# Nanobody mutations against an oyster CDC23 homolog

The binder covers a mostly helical surface on cell division cycle protein 23 homolog isoform X2 from Ostreidae, possibly a single domain of that protein. Leucine, methionine, valine and tyrosine side chains lie there among charged and polar ones. All structures and binding outcomes here come from computation, not experiment.

Target sequence: MKHFFLGHIYLELQLNEEGLKIYQHLMDKGFVKSSFIVSQVAMAYNNMREVYMTVNAFTELTKMDPNRLENMDYFSNTLYIKEMRADLAHLAHRCCDIDKYREETCVVIGKCE

Starting nanobody: QVQLVETGGGLVQTGGSLRLSCKASGRTFRIAASGWFRQAPGKERDFVAKIRWLSGSTTYADSVKGRFTISRDNASNMVYLLMNNLKPEDTAVYYCAAREGFFGPLESESDYDYWGQGTQVTVSS

Computed backbone of the complex, before any changes:
Amino acid sequence: MKHFFLGHIYLELQLNEEGLKIYQHLMDKGFVKSSFIVSQVAMAYNNMREVYMTVNAFTELTKMDPNRLENMDYFSNTLYIKEMRADLAHLAHRCCDIDKYREETCVVIGKCE
Amino acid sequence: QVQLVETGGGLVQTGGSLRLSCKASGRTFRIAASGWFRQAPGKERDFVAKIRWLSGSTTYADSVKGRFTISRDNASNMVYLLMNNLKPEDTAVYYCAAREGFFGPLESESDYDYWGQGTQVTVSS
Repeated sequence: MKHFFLGHIYLELQLNEEGLKIYQHLMDKGFVKSSFIVSQVAMAYNNMREVYMTVNAFTELTKMDPNRLENMDYFSNTLYIKEMRADLAHLAHRCCDIDKYREETCVVIGKCE
Repeated sequence: QVQLVETGGGLVQTGGSLRLSCKASGRTFRIAASGWFRQAPGKERDFVAKIRWLSGSTTYADSVKGRFTISRDNASNMVYLLMNNLKPEDTAVYYCAAREGFFGPLESESDYDYWGQGTQVTVSS
């Protein structure tokens, strides 16, 4: 419990590397991986401009939480930068199927164009 | 795009020590974890140790705990396996492995993305 709050606090303060260190340590202590923690890892790498690691973490997040729209606009931007057009189109299709009127979905569709 | 090269293998007497080195080259900034595996003749490739690059957290197979130490030099992209109190059953080809993914227990061969060619360690009686 306390370590999860500390990791979250570090990310809120944009101490991204420190937060990631806490989450890596927790994975070896039998922590239960959650979509919240995976989303925090993805956003930490995004804030650090670590594009490849961002894609890796968001890909894991979408496997765990296939109906999630939160932060998919950030994922789409990363896929756009990496020129991963097939993956971006797939993400857009998925987001539309979930909720075509959400702001995140609109941003993702815009990146495809 | 990541290449791994192991060095430091050889012949050693029971009770002796060796230090294996793994040099990573290429796009190494993408590596999240490294591991060592070993394969004895006619056996599967078995997990030995891993280290997570960012946190430094380590995990060891039960058969090597207390005898082996995995470490990493951040500046040189080197990963080491210090092997103390070697036994004949430690005889194997030792492989360095690296993973780009942040998550997972990383104790299975399939969890790793890049592999070295291996280095032979032989422990004589």

Numbering is sequential along each chain, not by an antibody scheme. Residues belong to the binder unless labelled as the target's. Each round mutates the parent sequence, meaning the best design so far, and is compared with it.

## Round 1: Leu54Ile and Phe103Leu

Leu54 in CDR2 lies against target Glu17, Leu20 and Lys21, with a backbone hydrogen bond to target Gln24. Phe103 in CDR3 rests on target Met27, Lys33, Val38 and Val41. Predicted binding is greatly improved, and both mutations are kept.

The pose shifts. Ile54 reaches target Leu20, Tyr45, Met48, Glu50 and Met53, while Leu103 moves to target Glu60. Ala32 now meets target Met53, and Thr59 hydrogen-bonds to target Asp28. The greasier setting suits isoleucine and may explain the gain, though neither mutation is tested alone.

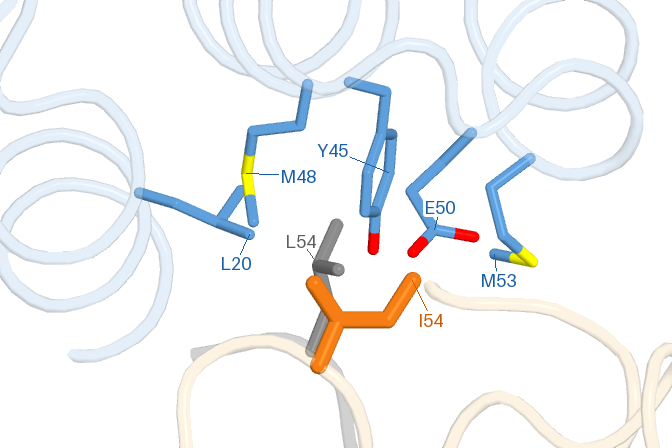
Leu54Ile by target Leu20, Tyr45 and Met53, with the old binder overlaid on the new pose (old side chain gray, new orange, target blue). Throughout, dashed lines are the polar contacts of just the one model drawn; the description keeps to bonds found in a majority of the models.

## Round 2: Ile54Gly and Pro105Phe

Ile54 occupies that largely hydrophobic patch, and Pro105 in CDR3 leans on target Asp28. The variant scores far below the parent sequence and has no reliable pose. Glycine probably leaves the patch uncovered, and phenylalanine may crowd the aspartate.

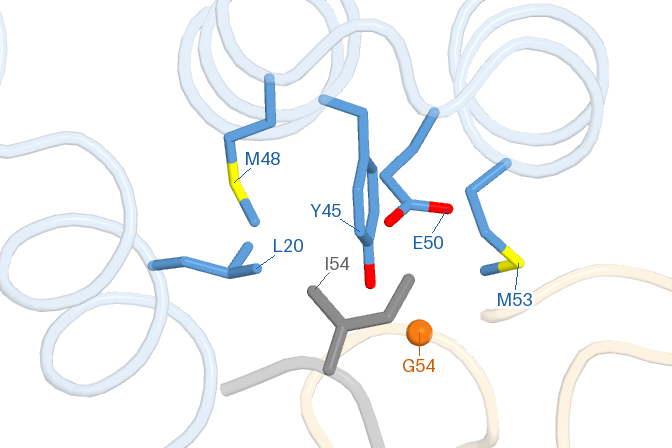
Ile54Gly with target Leu20, Tyr45, Met48 and Met53.

## Round 3: Arg30Lys, Lys50Arg and Gly101Asp

Arg30 in CDR1 contacts target Tyr52, Lys50 forms a salt bridge with target Asp28, and Gly101 grazes target Asn56. This combination underperforms in silico.

Lys30 only brushes target Met53, and neither Arg50 nor Asp101 holds a steady contact. Thr59 loses its hydrogen bond, and Phe102 leaves target Glu60. Arginine keeps the charge at 50 but not the salt bridge, suggesting that geometry matters too.

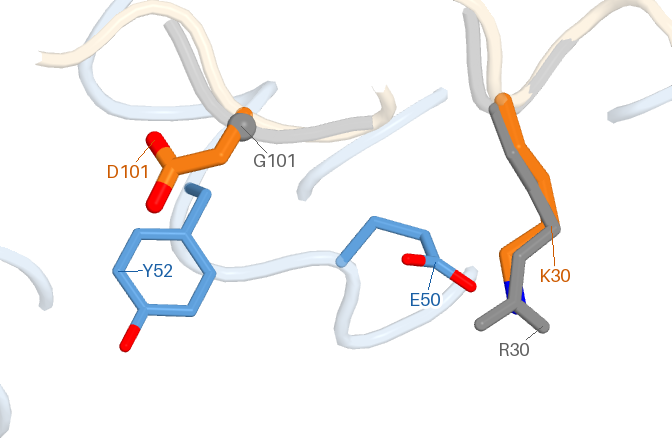
Arg30Lys and Gly101Asp with target Glu50 and Tyr52, old binder overlaid on the new pose.

## Round 4: Arg30Tyr, Thr59Lys and Leu103Pro

The outgoing residues touch target Tyr52, Asp28 and Glu60, respectively. Predicted binding is sharply reduced, and the binder cannot be placed with confidence. Lysine removes the hydroxyl at 59 and proline restricts the CDR3 backbone, either of which could contribute.

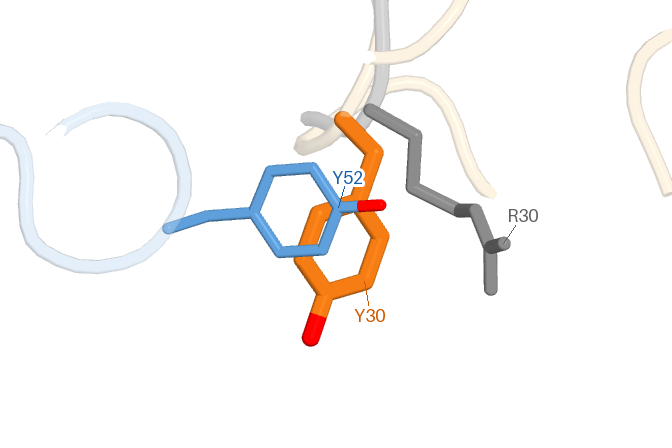
Arg30Tyr with target Tyr52, overlaid on the earlier pose.

## Round 5: Ser55Thr and Leu103Thr

Ser55 sits against target Leu20 and Lys21 and hydrogen-bonds to target Gln24, while Leu103 lies on target Glu60. The pair is predicted to destabilize the complex severely, leaving its arrangement uncertain. An extra methyl may not fit at 55, and threonine offers less nonpolar surface at 103.

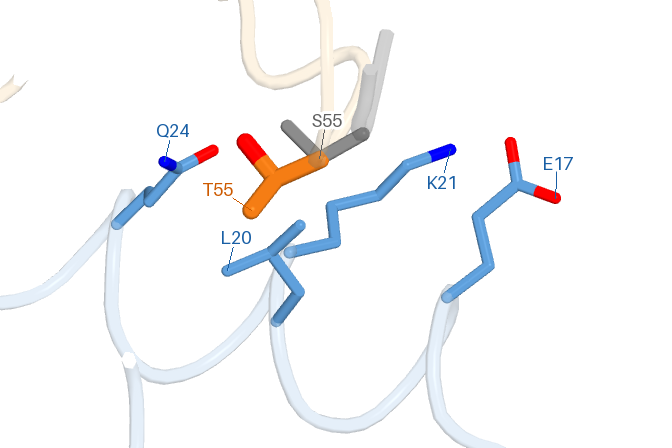
Ser55Thr with target Leu20, Lys21 and Gln24, overlaid on the earlier pose.

## Round 6: Trp53Ile and Pro105Thr

Trp53 in CDR2 has no consistent target partner, and Pro105 rests on target Asp28. The variant outperforms the parent sequence in silico and replaces it.

Ile53 also stays clear of the target, and Thr105 skims target Met27, Asp28, Gly30 and Val32. Ser57 gains a hydrogen bond to target Asp28. The mutated residues' contacts explain little, so the benefit may come from how the loops settle.

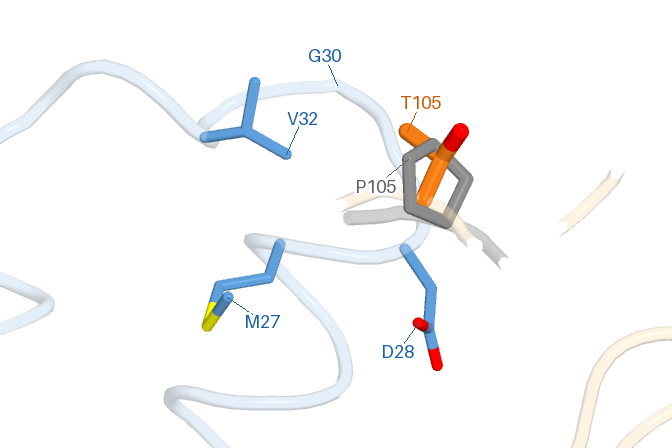
Pro105Thr with target Met27, Asp28, Gly30 and Val32.

## Round 7: Ser55Val, Ser57Pro and Thr59Gly

All three CDR2 residues make hydrogen bonds, Ser55 to target Gln24 and the others to target Asp28. The design scores far below its parent, with no dependable binding mode. Removing three hydroxyls at once plausibly strips this polar stretch of the target of several partners.

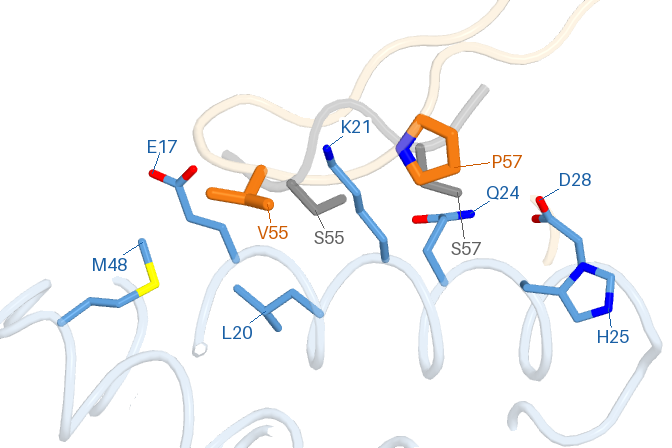
Ser55Val and Ser57Pro with target Lys21, Gln24 and Asp28.

## Round 8: Lys50Asp and Ser57Pro

Both original residues engage target Asp28, Lys50 by a salt bridge and Ser57 by a hydrogen bond. A large drop in predicted binding follows, and the pose is unresolved. Aspartate at 50 would face a like charge, while proline cannot donate a hydrogen bond.

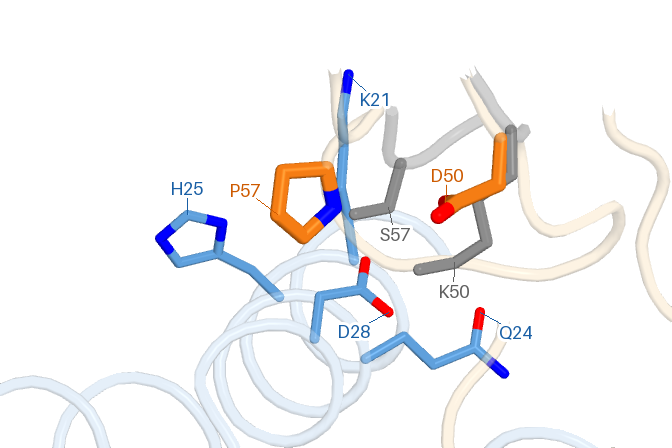
Lys50Asp and Ser57Pro with target Gln24 and Asp28, overlaid on the earlier pose.

## Round 9: Phe29Ile, Ile54Val and Gly104Ile

Phe29 in CDR1 contacts target Tyr52, Ile54 covers the hydrophobic patch, and Gly104 grazes target Met27, Asp28 and Val32. In silico, the variant underperforms by a wide margin.

Ile29 has no lasting contact, and Val54 retains only target Leu20. Ser55 leaves that same leucine, and Thr59 loses its hydrogen bond. Ile104 gains target Met27, Val38, Glu60 and Met64, apparently without making up for these losses. Valine may be too short to span the patch.

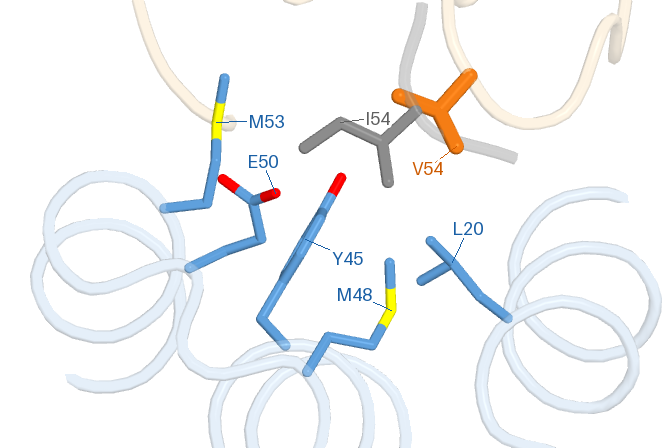
Ile54Val with target Leu20, Tyr45, Met48 and Met53.

## Round 10: Arg30Trp and Ser57Thr

Arg30 lies on target Tyr52, and Ser57 hydrogen-bonds to target Asp28. Predicted binding is reduced.

Trp30 touches target Tyr52 and Val55, and Thr57 trades the hydrogen bond for contact with target Lys21. Leu103 gains target Met27 and Val32, while Ile54 loses target Met48. The bulky tryptophan may nudge the binder, but this mixed picture does not settle the cause.

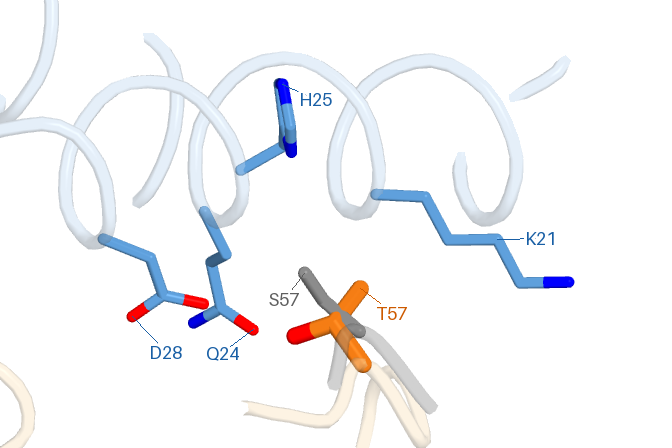
Ser57Thr with target Lys21, Gln24, His25 and Asp28.

## Round 11: Ser55Tyr and Ser57Gln

These serines hydrogen-bond to target Gln24 and Asp28, respectively. Their replacement is predicted to destabilize the complex strongly, and no trustworthy pose emerges. Both new residues can form hydrogen bonds, so size is the likelier problem this close to the target helix.

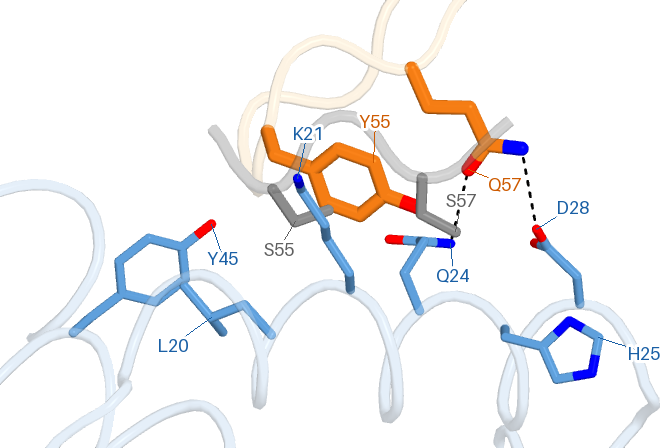
Ser55Tyr and Ser57Gln with target Lys21, Gln24 and Asp28.

## Round 12: Ser55Arg and Leu103Pro

Ser55 nestles by target Leu20, Lys21 and Gln24, and Leu103 touches target Glu60. The result scores far below the parent sequence.

The binder docks differently, with Arg55 salt-bridged to target Glu60 and against target Met64, and Pro103 on target Asn56. Arginine may not fit the serine's site, and a new salt bridge does not by itself make a better design.

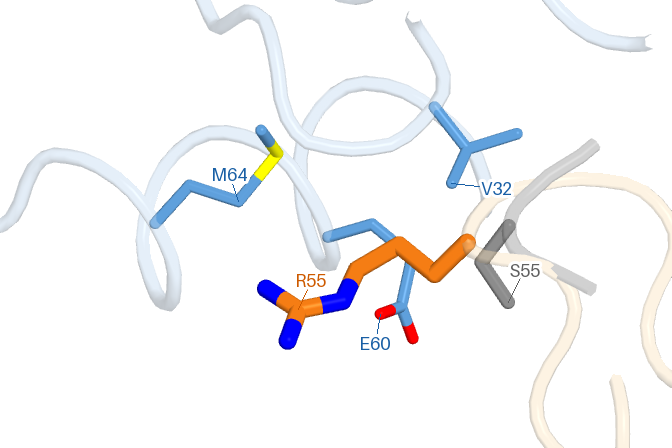
Ser55Arg with target Val32, Glu60 and Met64, old binder overlaid on the new pose.

## Round 13: Ile54Ala, Ser57Thr and Gly101Met

Ile54 spans the hydrophobic patch, Ser57 bonds to target Asp28, and Gly101 lightly touches target Asn56. Predicted binding falls steeply, with no well-defined placement. Like glycine and valine, alanine probably covers too little of the patch, although methionine could also disturb CDR3.

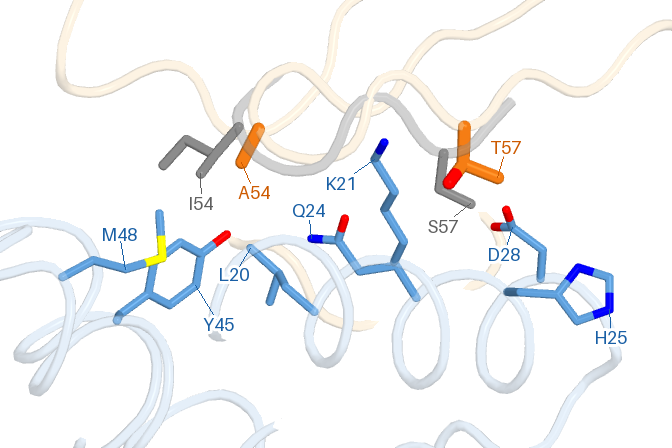
Ile54Ala and Ser57Thr with target Leu20, Asp28, Tyr45 and Met48.

## Round 14: Ser57Thr, Thr105Ile and Glu107Arg

Ser57 hydrogen-bonds to target Asp28. In CDR3, Thr105 skims target Met27, Asp28, Gly30 and Val32, and Glu107 grazes target Asp28. This design scores above the parent sequence, and all three mutations carry forward.

Thr57 makes only glancing contacts, Ile105 settles on target Gly30, and Arg107 has no steady partner. Phe102 gains target Tyr45, and Leu103 gains target Val32. Tighter CDR3 packing may help, as may removing a negative charge near target Asp28. Ser57Thr is evidently tolerated here, which points to its companion mutations in rounds 10 and 13.

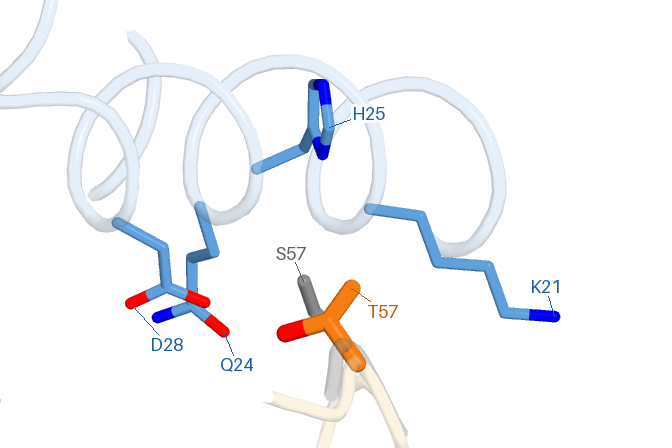
Ser57Thr with target Lys21, Gln24, His25 and Asp28.

## Round 15: Arg52Gln and Glu100Tyr

Arg52 in CDR2 lies against target Gln24 and salt-bridges to target Asp28, while Glu100 brushes target Tyr52 and Met53. The pair underperforms heavily in silico.

In the altered pose, Tyr100 rests on target Tyr52 and Gln52 has no stable contact. Neutral glutamine cannot form the salt bridge, which likely helps orient the binder.

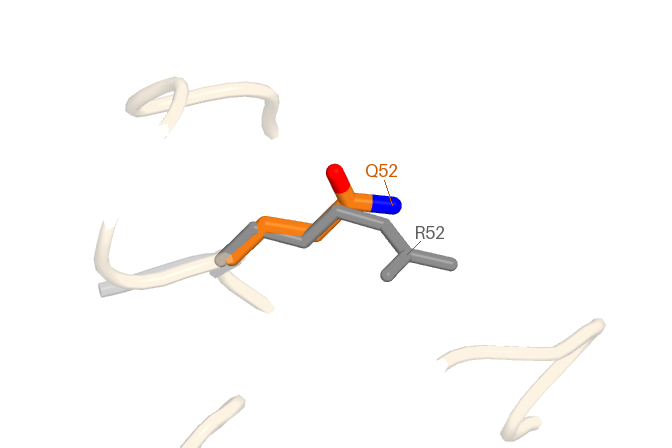
Arg52Gln, old binder overlaid on the new pose, with no target residue close enough to draw.

## Round 16: Arg52Thr, Thr57Leu and Gly101Val

Arg52 pairs with target Asp28. Thr57 grazes target Lys21, Gln24, His25 and Asp28, and Gly101 grazes target Asn56. Predicted binding is much reduced, and the docking is uncertain. Losing the salt bridge is again a plausible cause, alongside added bulk at 57 and 101.

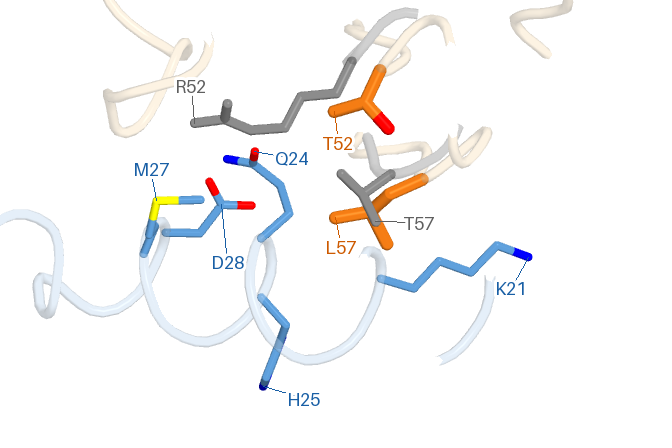
Arg52Thr and Thr57Leu with target Gln24, Met27 and Asp28.

## Round 17: Ile53Trp, Leu103Phe and Ile105Pro

Ile53 has no regular target contact, Leu103 touches target Val32 and Glu60, and Ile105 sits on target Gly30. Restoring these three starting residues scores far below the parent sequence and yields no convincing pose. Trp53 and Pro105 were both compatible with the round 1 pose, so phenylalanine may fit it poorly, though this is not isolated.

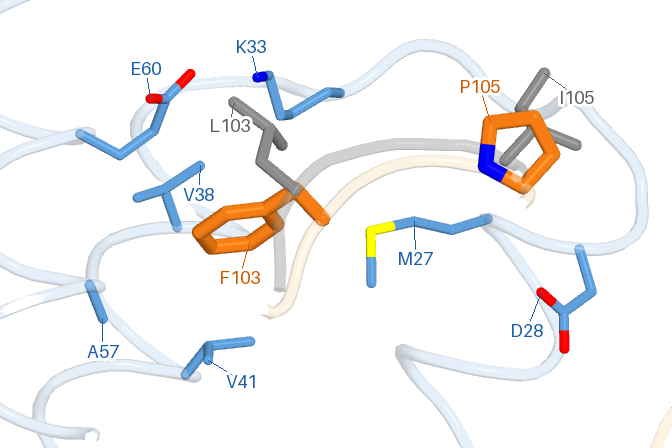
Leu103Phe and Ile105Pro with target Met27, Asp28, Val38 and Glu60.

## Round 18: Arg52Lys, Ile54Asp and Leu103Ile

Arg52 engages target Gln24 and Asp28, Ile54 covers target Leu20, Tyr45, Glu50 and Met53, and Leu103 meets target Val32 and Glu60. The mutations are predicted to destabilize the complex greatly, and no pose can be assigned reliably. Aspartate would put a charge on a greasy patch beside target Glu50, which may mask any effect of the two conservative swaps.

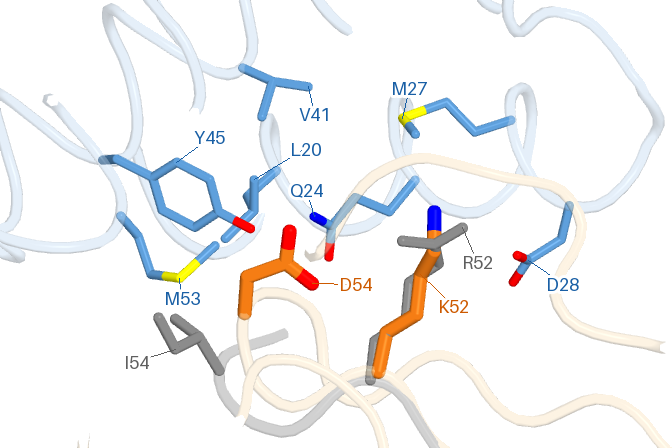
Arg52Lys and Ile54Asp with target Leu20, Asp28, Tyr45 and Met53, overlaid on the earlier pose.

## The resulting design and the target's preferences

The round 14 design is the best overall, scoring far above the start with a confidently predicted interface. It carries Trp53Ile, Leu54Ile, Ser57Thr, Phe103Leu, Pro105Ile and Glu107Arg.

Final nanobody: QVQLVETGGGLVQTGGSLRLSCKASGRTFRIAASGWFRQAPGKERDFVAKIRIISGTTTYADSVKGRFTISRDNASNMVYLLMNNLKPEDTAVYYCAAREGFLGILRSESDYDYWGQGTQVTVSS

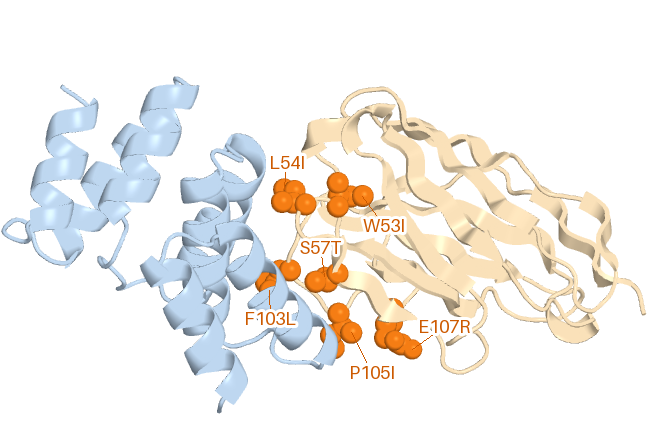
The final complex, target pale blue and binder pale orange, with side chains that differ from the start as orange spheres.

Every round changes several residues, so single-position preferences are inferences. The predictions favor two hydrophobic anchors. Ile54 covers target Leu20, Tyr45 and Met53. Phe102, never mutated, spreads over target Met27, Val38, Val41, Tyr45, Met53, Asn56, Ala57 and Glu60, with a backbone hydrogen bond to target Asn56. Leu103 and Ile105 extend the packing to target Val32 and Gly30, while Phe29 and Arg30 hold target Tyr52.

On the polar side, the predictions favor surrounding target Asp28 with positive Lys50 and Arg52 and the hydroxyl of Thr59. They also favor serine at 55 for target Gln24, serine or threonine at 57, and glycine at 101. They argue against smaller or charged residues at 54, bulk at 55 or 57, proline at 57 or 103, and any loss of positive charge facing target Asp28.